# Interface edits in a minibinder against a Myxococcus virescens Mrr domain protein

The target was the restriction endonuclease type IV Mrr domain-containing protein from Myxococcus virescens.

Target sequence: MKAHHDLLVELHALLQKNGWTHINEGPGAIVLWAHSPGGGPRVIFEAKTLGRHEVHQTRAALAQLFEYRHEHGSKEDELCLVVNRRLSNKRERLLAALGISVIWHDGLRFSTSHGASKTWLTKIVGAR

Starting binder sequence: MESEEEEERLIEEALAAVAKDLSSDEAERLERILRAYVEGKFSISEFAEDLPEMSDESFVRFMKAILKALRILRELRRRS

Computed backbone of the complex, before any changes:
């Protein structure tokens, strides 16, 4: 649905409107990082446009997120995968087991299947 | 010489911290990963692409071990 660049543009605009600060592009494959409002954590976001090879793409995305946090971030940084459609439940459970949150853009808004499990997620999925 | 012996000791310490969760084959792979990391030759992204045959459960377990060992090794090297 959305190309990689369009996902980033939508996310960046939404974060700016909703009180996120220090919004930056990271080096390499990392696309965005920003500080969540209200004394919340820094979050590292990686955008992927999903094709038919979900297993390979999700494994690549998690490795890229881990690499950025390891090389340029800190252990307290939250990791978030941003995709253009909902992943299968199995893929989402894999990412959650490794401490990675997932949001998707359905063409209108960002959503997550995990509800309000983290305060900073509600600052994205409930916003316009 | 002394820094090589120190690095080997730190690698062994980091490996020992996670080895209980690993098969012997996994522990051998992790040792090679830690040596490559010390040499500046290891990439988490490249490694993840080389594991297509793993089950998700094995992948999660092994990735957690790698990340823990790398974190421990980096911390040990920073202190030494």
């Amino acid at each position: 649905m959305k190309a990689h660049h369009d996902l980033l543009v939508e996310l960046h605009a939404l974060l700016q409107k909703n009180g996120w600060t220090h919004i930056n592009e990271g080096p390499g494959a990392i696309v965005l990082w920003a500080h969540s409002p209200g004394g919340g954590p820094r979050v590292i976001f990686e955008a992927k446009t999903l094709g038919r090879h979900e297993v390979h793409q999700t494994r690549a995305a998690l490795a890229q997120l881990f690499e950025y946090r390891h090389e340029h971030g800190s252990k307290e940084d939250e990791l978030c995968l941003v995709v253009n459609r909902r992943l299968s439940n199995k893929r989402e459970r894999l990412l959650a087991a490794l401490g990675i949150s997932v949001i998707w853009h359905d063409g209108l808004r960002f959503s997550t299947s995990h509800g309000a499990s983290k305060t900073w997620l509600t600052k994205i999925v409930g916003a316009r | 010489m002394e820094s090589e012996e120190e690095e080997e000791r730190l690698i062994e310490e980091a490996l020992a911290a996670v080895a209980k969760d690993l098969s012997s084959d996994e522990a051998e792979r992790l040792e090679r990963i830690l040596r490559a990391y010390v040499e500046g030759k290891f990439s988490i992204s490249e490694f993840a692409e080389d594991l297509p045959e793993m089950s998700d459960e094995s992948f999660v377990r092994f990735m957690k071990a790698i990340l823990k060992a790398l974190r421990i090794l980096r911390e040990l090297r920073r202190r030494s």

All structures and effects were computed rather than measured, with each outcome drawn from a comparison of predicted interfaces.

## L51M/F59E

The predicted interaction with the target suffered under L51M/F59E, so the starting design remained the parent, the best design so far. In the binder, Leu51 of helix 3 had made a backbone hydrogen bond to target Arg59, and Phe59 of helix 4 had rested against target Arg59 and Leu62. The candidate could not be placed reliably. Putting a charge in a nonpolar contact may have been costly, but the edits were not separated.

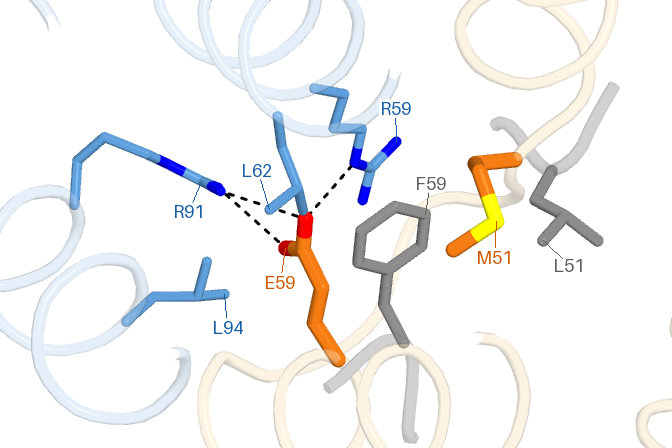
L51M/F59E near target Arg59 and Leu62, with old side chains in gray, new ones in orange and target residues in blue. These views use one predicted model apiece and draw its polar contacts as dashes; the discussion ignores those that don't recur across predictions.

## S45N/L67Y

Owing to S45N/L67Y, the modelled complex weakened. Binder Ser45, in helix 3, had hydrogen-bonded to target Glu67, while Leu67, in helix 4, had lain against target Phe66. Both replacements were larger and might have crowded the interface, although no dependable arrangement emerged to confirm this.

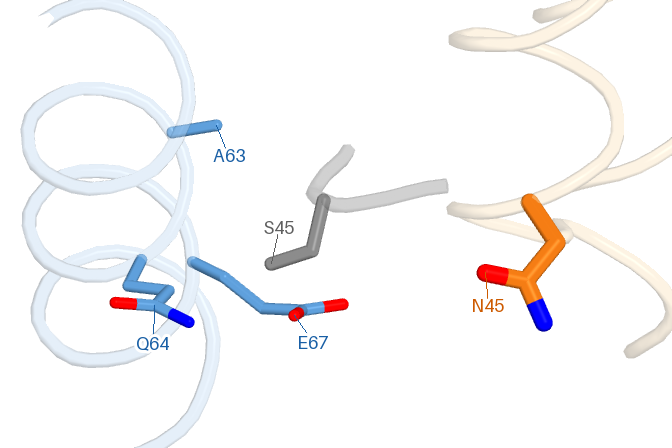
S45N laid onto the parent's pose, beside target Ala63, Gln64 and Glu67.

## S45D/L67V

The S45D/L67V candidate was predicted to underperform the parent. Binder Val67 still met target Phe66, but Asp45 lost the serine's hydrogen bond to target Glu67, plausibly because the two carboxylates repelled each other. The binder also shifted: its Ser43 and Lys64 lost their hydrogen bonds, while its Phe42, Ile44 and Phe47 picked up contacts with target Glu67, Gln64 and Ala63, respectively.

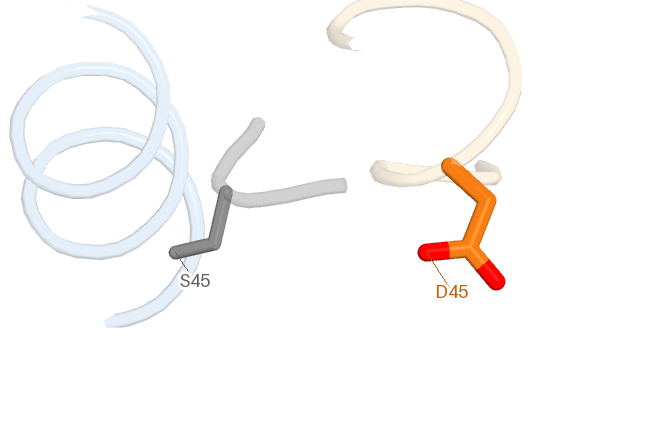
S45D, with the parent laid onto the candidate's pose.

## D56N/L67F

With D56N/L67F in place, predicted binding was far weaker than for the parent. Binder Asp56, in helix 4, had formed salt bridges with target Arg59 and Arg91 and touched target Leu94. Asparagine removed the charge behind those bridges, and phenylalanine added bulk at the position facing target Phe66. Either could have contributed, and the candidate's placement was uncertain.

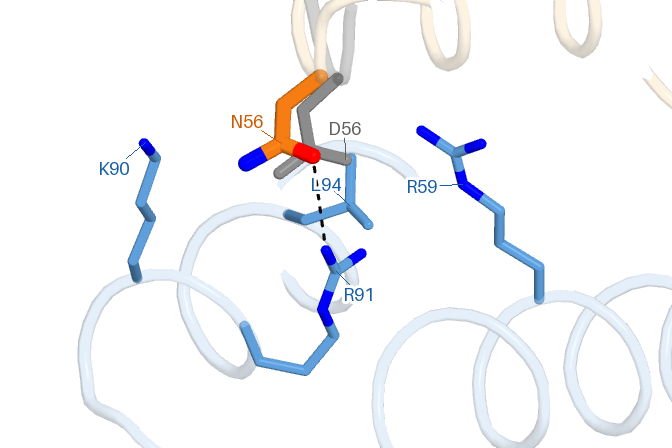
D56N among target Arg59, Lys90, Arg91 and Leu94.

## S43A/I44S

The S43A/I44S edits decreased the binder's predicted affinity. Alanine at loop position 43 lacked the hydroxyl that had bonded to target Glu67. In helix 3, binder Ile44 had packed against target Ala63, Phe66, Glu67 and His70, whereas Ser44 touched target Gln64 and hydrogen-bonded to Glu67. The binder shifted, losing the hydrogen bonds of its Ser45 and Lys64. The new contacts apparently did not make up for those lost.

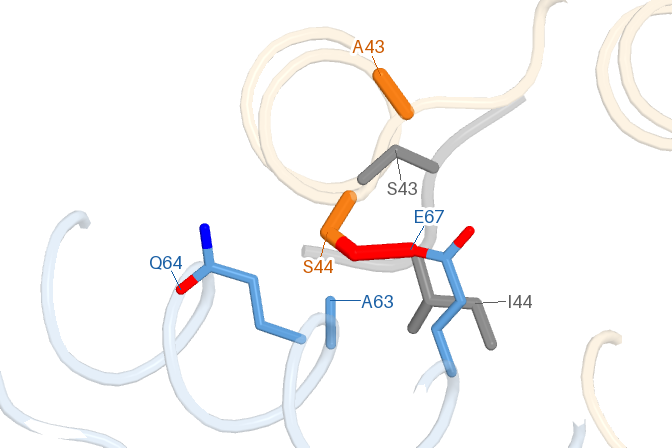
S43A/I44S near target Ala63, Gln64 and Glu67, with the parent laid onto the candidate's pose.

## P52L

The computed interaction was essentially unaffected by P52L. Binder Pro52, in a loop, had only grazed target His56 and Arg59, and leucine made fuller contact with His56. Among other gains, binder Asp56 added a salt bridge to target Lys90. The contacts did not explain the lack of benefit, and the edit was not kept.

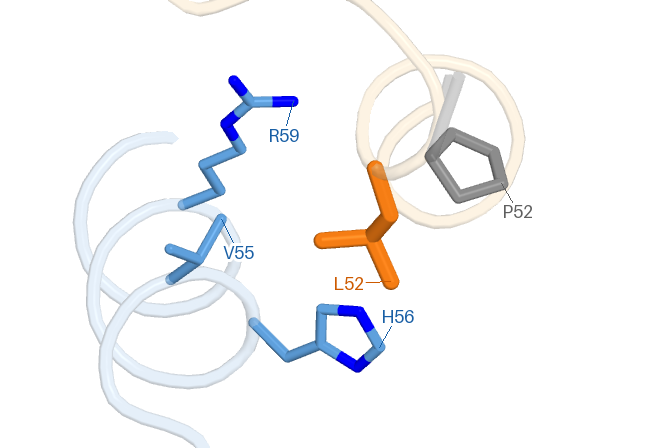
P52L beside target Val55, His56 and Arg59.

## F59K/R74T

Owing to F59K/R74T, the predicted complex weakened greatly and had no well-defined geometry. Lysine put a positive charge where binder Phe59 had met target Arg59 and Leu62, probably a poor match for both. Farther along helix 4, Arg74 had lain against target His70 and hydrogen-bonded to its backbone, which threonine was likely too short to reach.

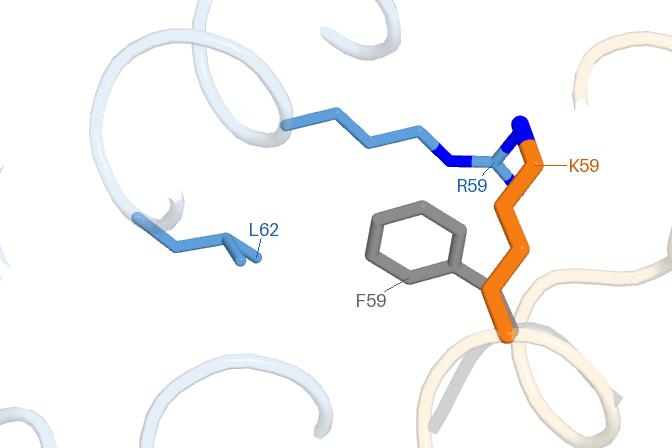
F59K laid onto the parent's pose, beside target Arg59 and Leu62.

## D56N

Assessed alone, D56N underperformed the parent in the prediction and left the binder without a reliable placement. Asparagine is close to aspartate in size but neutral, so the loss pointed to the importance of charge pairing with target Arg59 and Arg91. The decline was smaller than with D56N/L67F, suggesting that binder Phe67 had added its own penalty there.

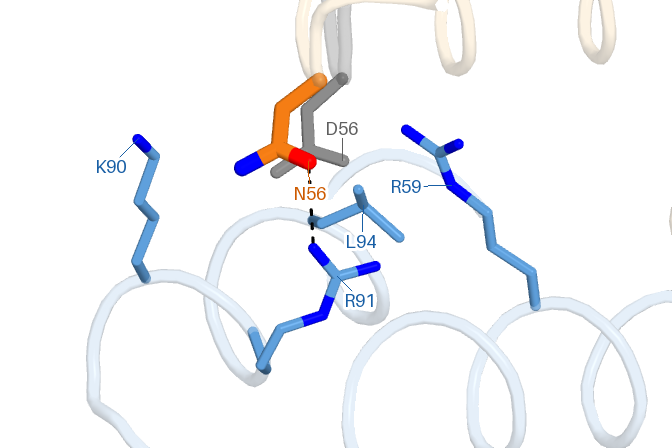
D56N with target Arg59, Lys90, Arg91 and Leu94.

## K64I

With K64I in place, modelled binding was weaker than for the parent. Binder Lys64, in helix 4, had both contacted target Leu98 and hydrogen-bonded to the backbone of target Ala97. Isoleucine preserved only the Leu98 contact, implying that the lysine's polar tip mattered.

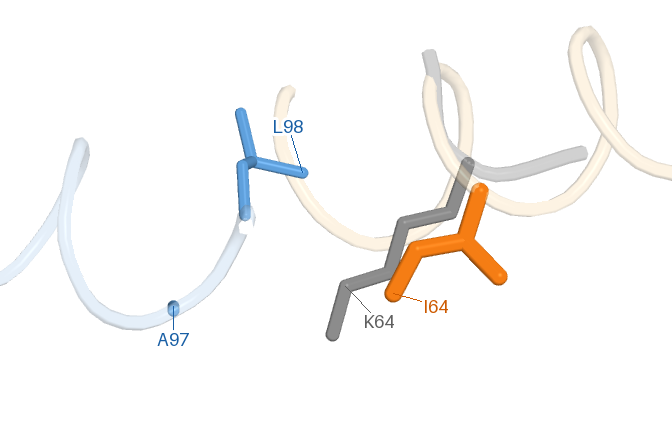
K64I beside target Ala97 and Leu98.

## D56W/R74N

The D56W/R74N edits sharply decreased predicted affinity. Tryptophan at binder position 56 was bulky and could not form the salt bridges to target Arg59 and Arg91, while asparagine shortened the side chain that had reached the backbone of target His70. The resulting complex was too uncertain for new contacts to be assigned.

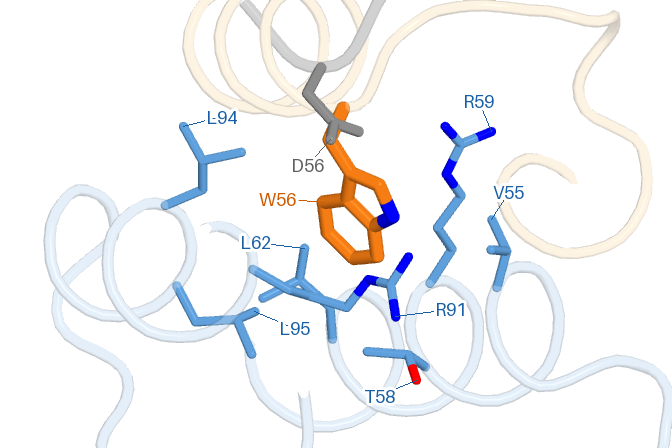
D56W among target Arg59, Leu62, Arg91 and Leu94.

## P52S/R74M

The predicted interaction of the P52S/R74M candidate with the target was about unchanged, and the parent was retained. Binder Ser52 only brushed target Arg59. Met74 gave up the arginine's hydrogen bond and most of its contact with target His70. That bond therefore seemed dispensable, unless the loop edit had offset its loss.

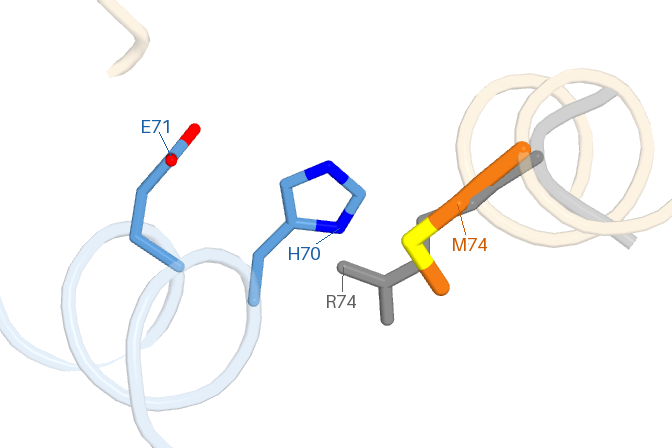
R74M near target His70 and Glu71.

## L51E/V60M

After L51E/V60M, the modelled complex held together about as before, and neither edit was kept. Binder Glu51 retained the hydrogen bond to target Arg59, presumably because it came from the binder's backbone. In helix 4, Met60 kept the valine's contacts with target Leu94 and Leu98 and also reached Ala97. This nonpolar patch appeared to tolerate a longer side chain.

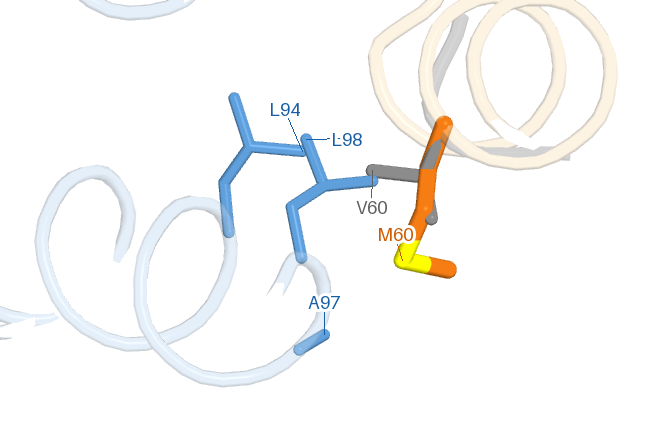
V60M against target Leu94, Ala97 and Leu98.

## L67V

Assessed alone, L67V was predicted to outperform the parent and was carried forward. Valine maintained the contact with target Phe66. Binder Ile44 gained a backbone hydrogen bond to target Glu67, although binder Arg71 now lay near the like charge of target Arg69. A smaller residue may have let the helices settle closer, consistent with the losses in candidates bearing tyrosine or phenylalanine here. The result also implicated Asp45 in the decline of S45D/L67V.

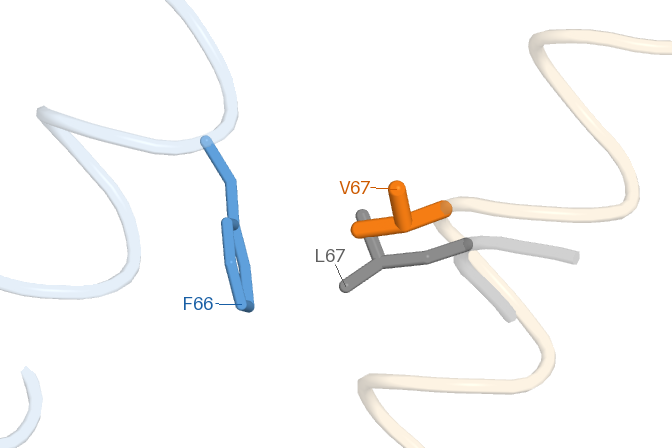
L67V beside target Phe66.

## A48V/P52S

With A48V/P52S in place, predicted binding was stronger than for the L67V parent, and both edits were kept. In helix 3, binder Ala48 had scarcely reached target Arg59 and Ala63, whereas valine packed against both. Ser52 made only a glancing contact with Arg59. Binder Glu49 gained a hydrogen bond to target His56, and the Leu51 backbone regained its bond to target Arg59. Filling a small gap at position 48 was a plausible explanation, although A48V was not tested alone.

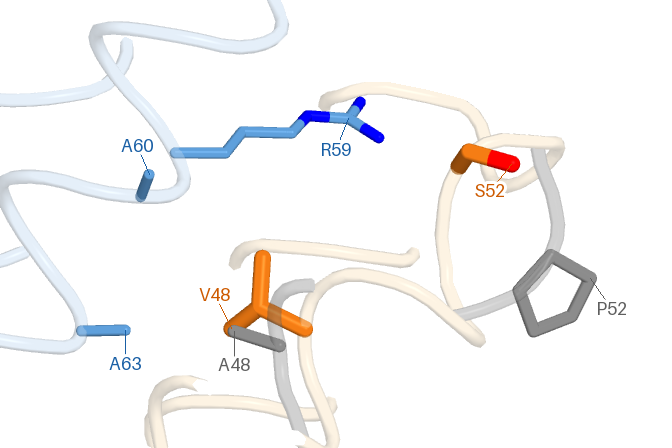
A48V/P52S near target Arg59, Ala60 and Ala63.

## S43P

Within the new parent, S43P greatly decreased predicted affinity. Proline removed the hydrogen bond from this binder loop to target Glu67. Binder Ile44 also lost contact with target Phe66, and binder Glu49 and Lys64 lost their hydrogen bonds. Such widespread losses suggested that the missing hydroxyl or the rigid ring had altered how the binder sat.

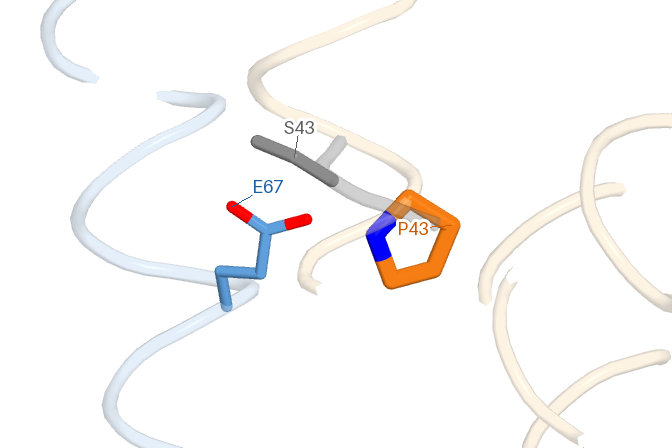
S43P beside target Glu67.

## I44V/R74N

The computed interaction suffered under I44V/R74N. Binder Val44 touched target Gln64 instead of Ala63, Phe66 and Glu67, and Asn74 stayed against target His70 without the hydrogen bond. Binder Phe42 and Phe47 moved into contact, as they had with S43A/I44S. The resemblance suggested that shortening residue 44 favored a poorer arrangement, though neither candidate isolated that edit.

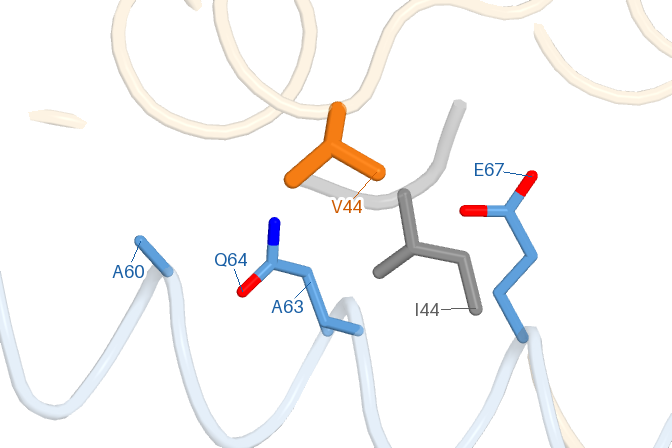
I44V near target Ala60, Ala63, Gln64 and Glu67, with the parent laid onto the candidate's pose.

## I44L/R71Q

Owing to I44L/R71Q, the predicted complex strengthened, and both edits were kept. Binder Leu44 no longer met target Phe66 but retained the packing with Ala63 and Glu67 and the backbone hydrogen bond to Glu67. In helix 4, binder Arg71 had touched target Lys75 and sat near target Arg69, whereas neutral Gln71 only skimmed that region. Relief of charge repulsion may have helped, but the two contributions could not be separated.

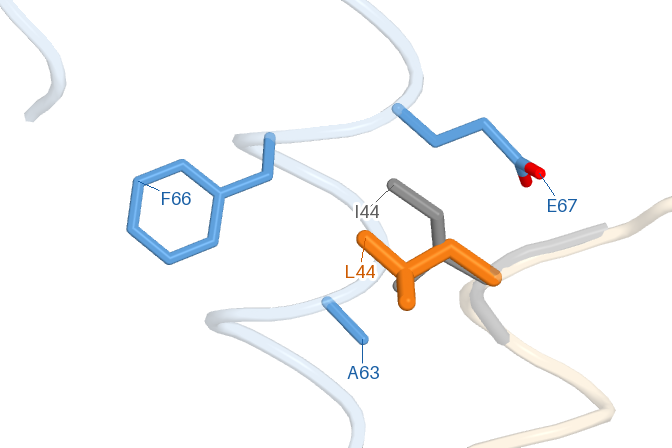
I44L beside target Ala63, Phe66 and Glu67.

## Final design and target preferences

The best design carried I44L/A48V/P52S/L67V/R71Q. It was predicted to bind far better than the starting design, with a confidently modelled interface.

Final binder sequence: MESEEEEERLIEEALAAVAKDLSSDEAERLERILRAYVEGKFSLSEFVEDLSEMSDESFVRFMKAIVKALQILRELRRRS

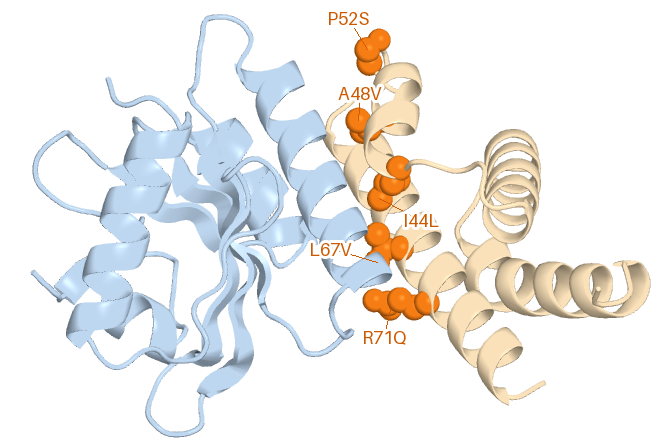
The final complex, with the target in pale blue, the binder in pale orange and side chains that differ from the start as orange spheres.

The predictions favored a nonpolar core of closely matched sizes. Binder Leu44 and Val48 covered target Ala63, binder Phe59 met target Arg59, Leu62 and Leu94, and binder Met63 and the compact Val67 met target Phe66. Valine or methionine at binder position 60 suited the patch around target Leu94 and Leu98.

Around this core, they favored a negative charge at binder position 56 for target Arg59 and Arg91, serines at 43 and 45 for target Glu67, and lysine at 64 for the backbone of target Ala97. A neutral residue at 71 probably suited the nearby positive charges, while positions 51, 52 and 74 tolerated some substitution.

Single edits were disfavored when they neutralized binder Asp56, put proline at 43 or put isoleucine at 64. Paired edits argued less directly against an acid at 45, a charge at 59, a shorter side chain at 44 and an aromatic ring at 67.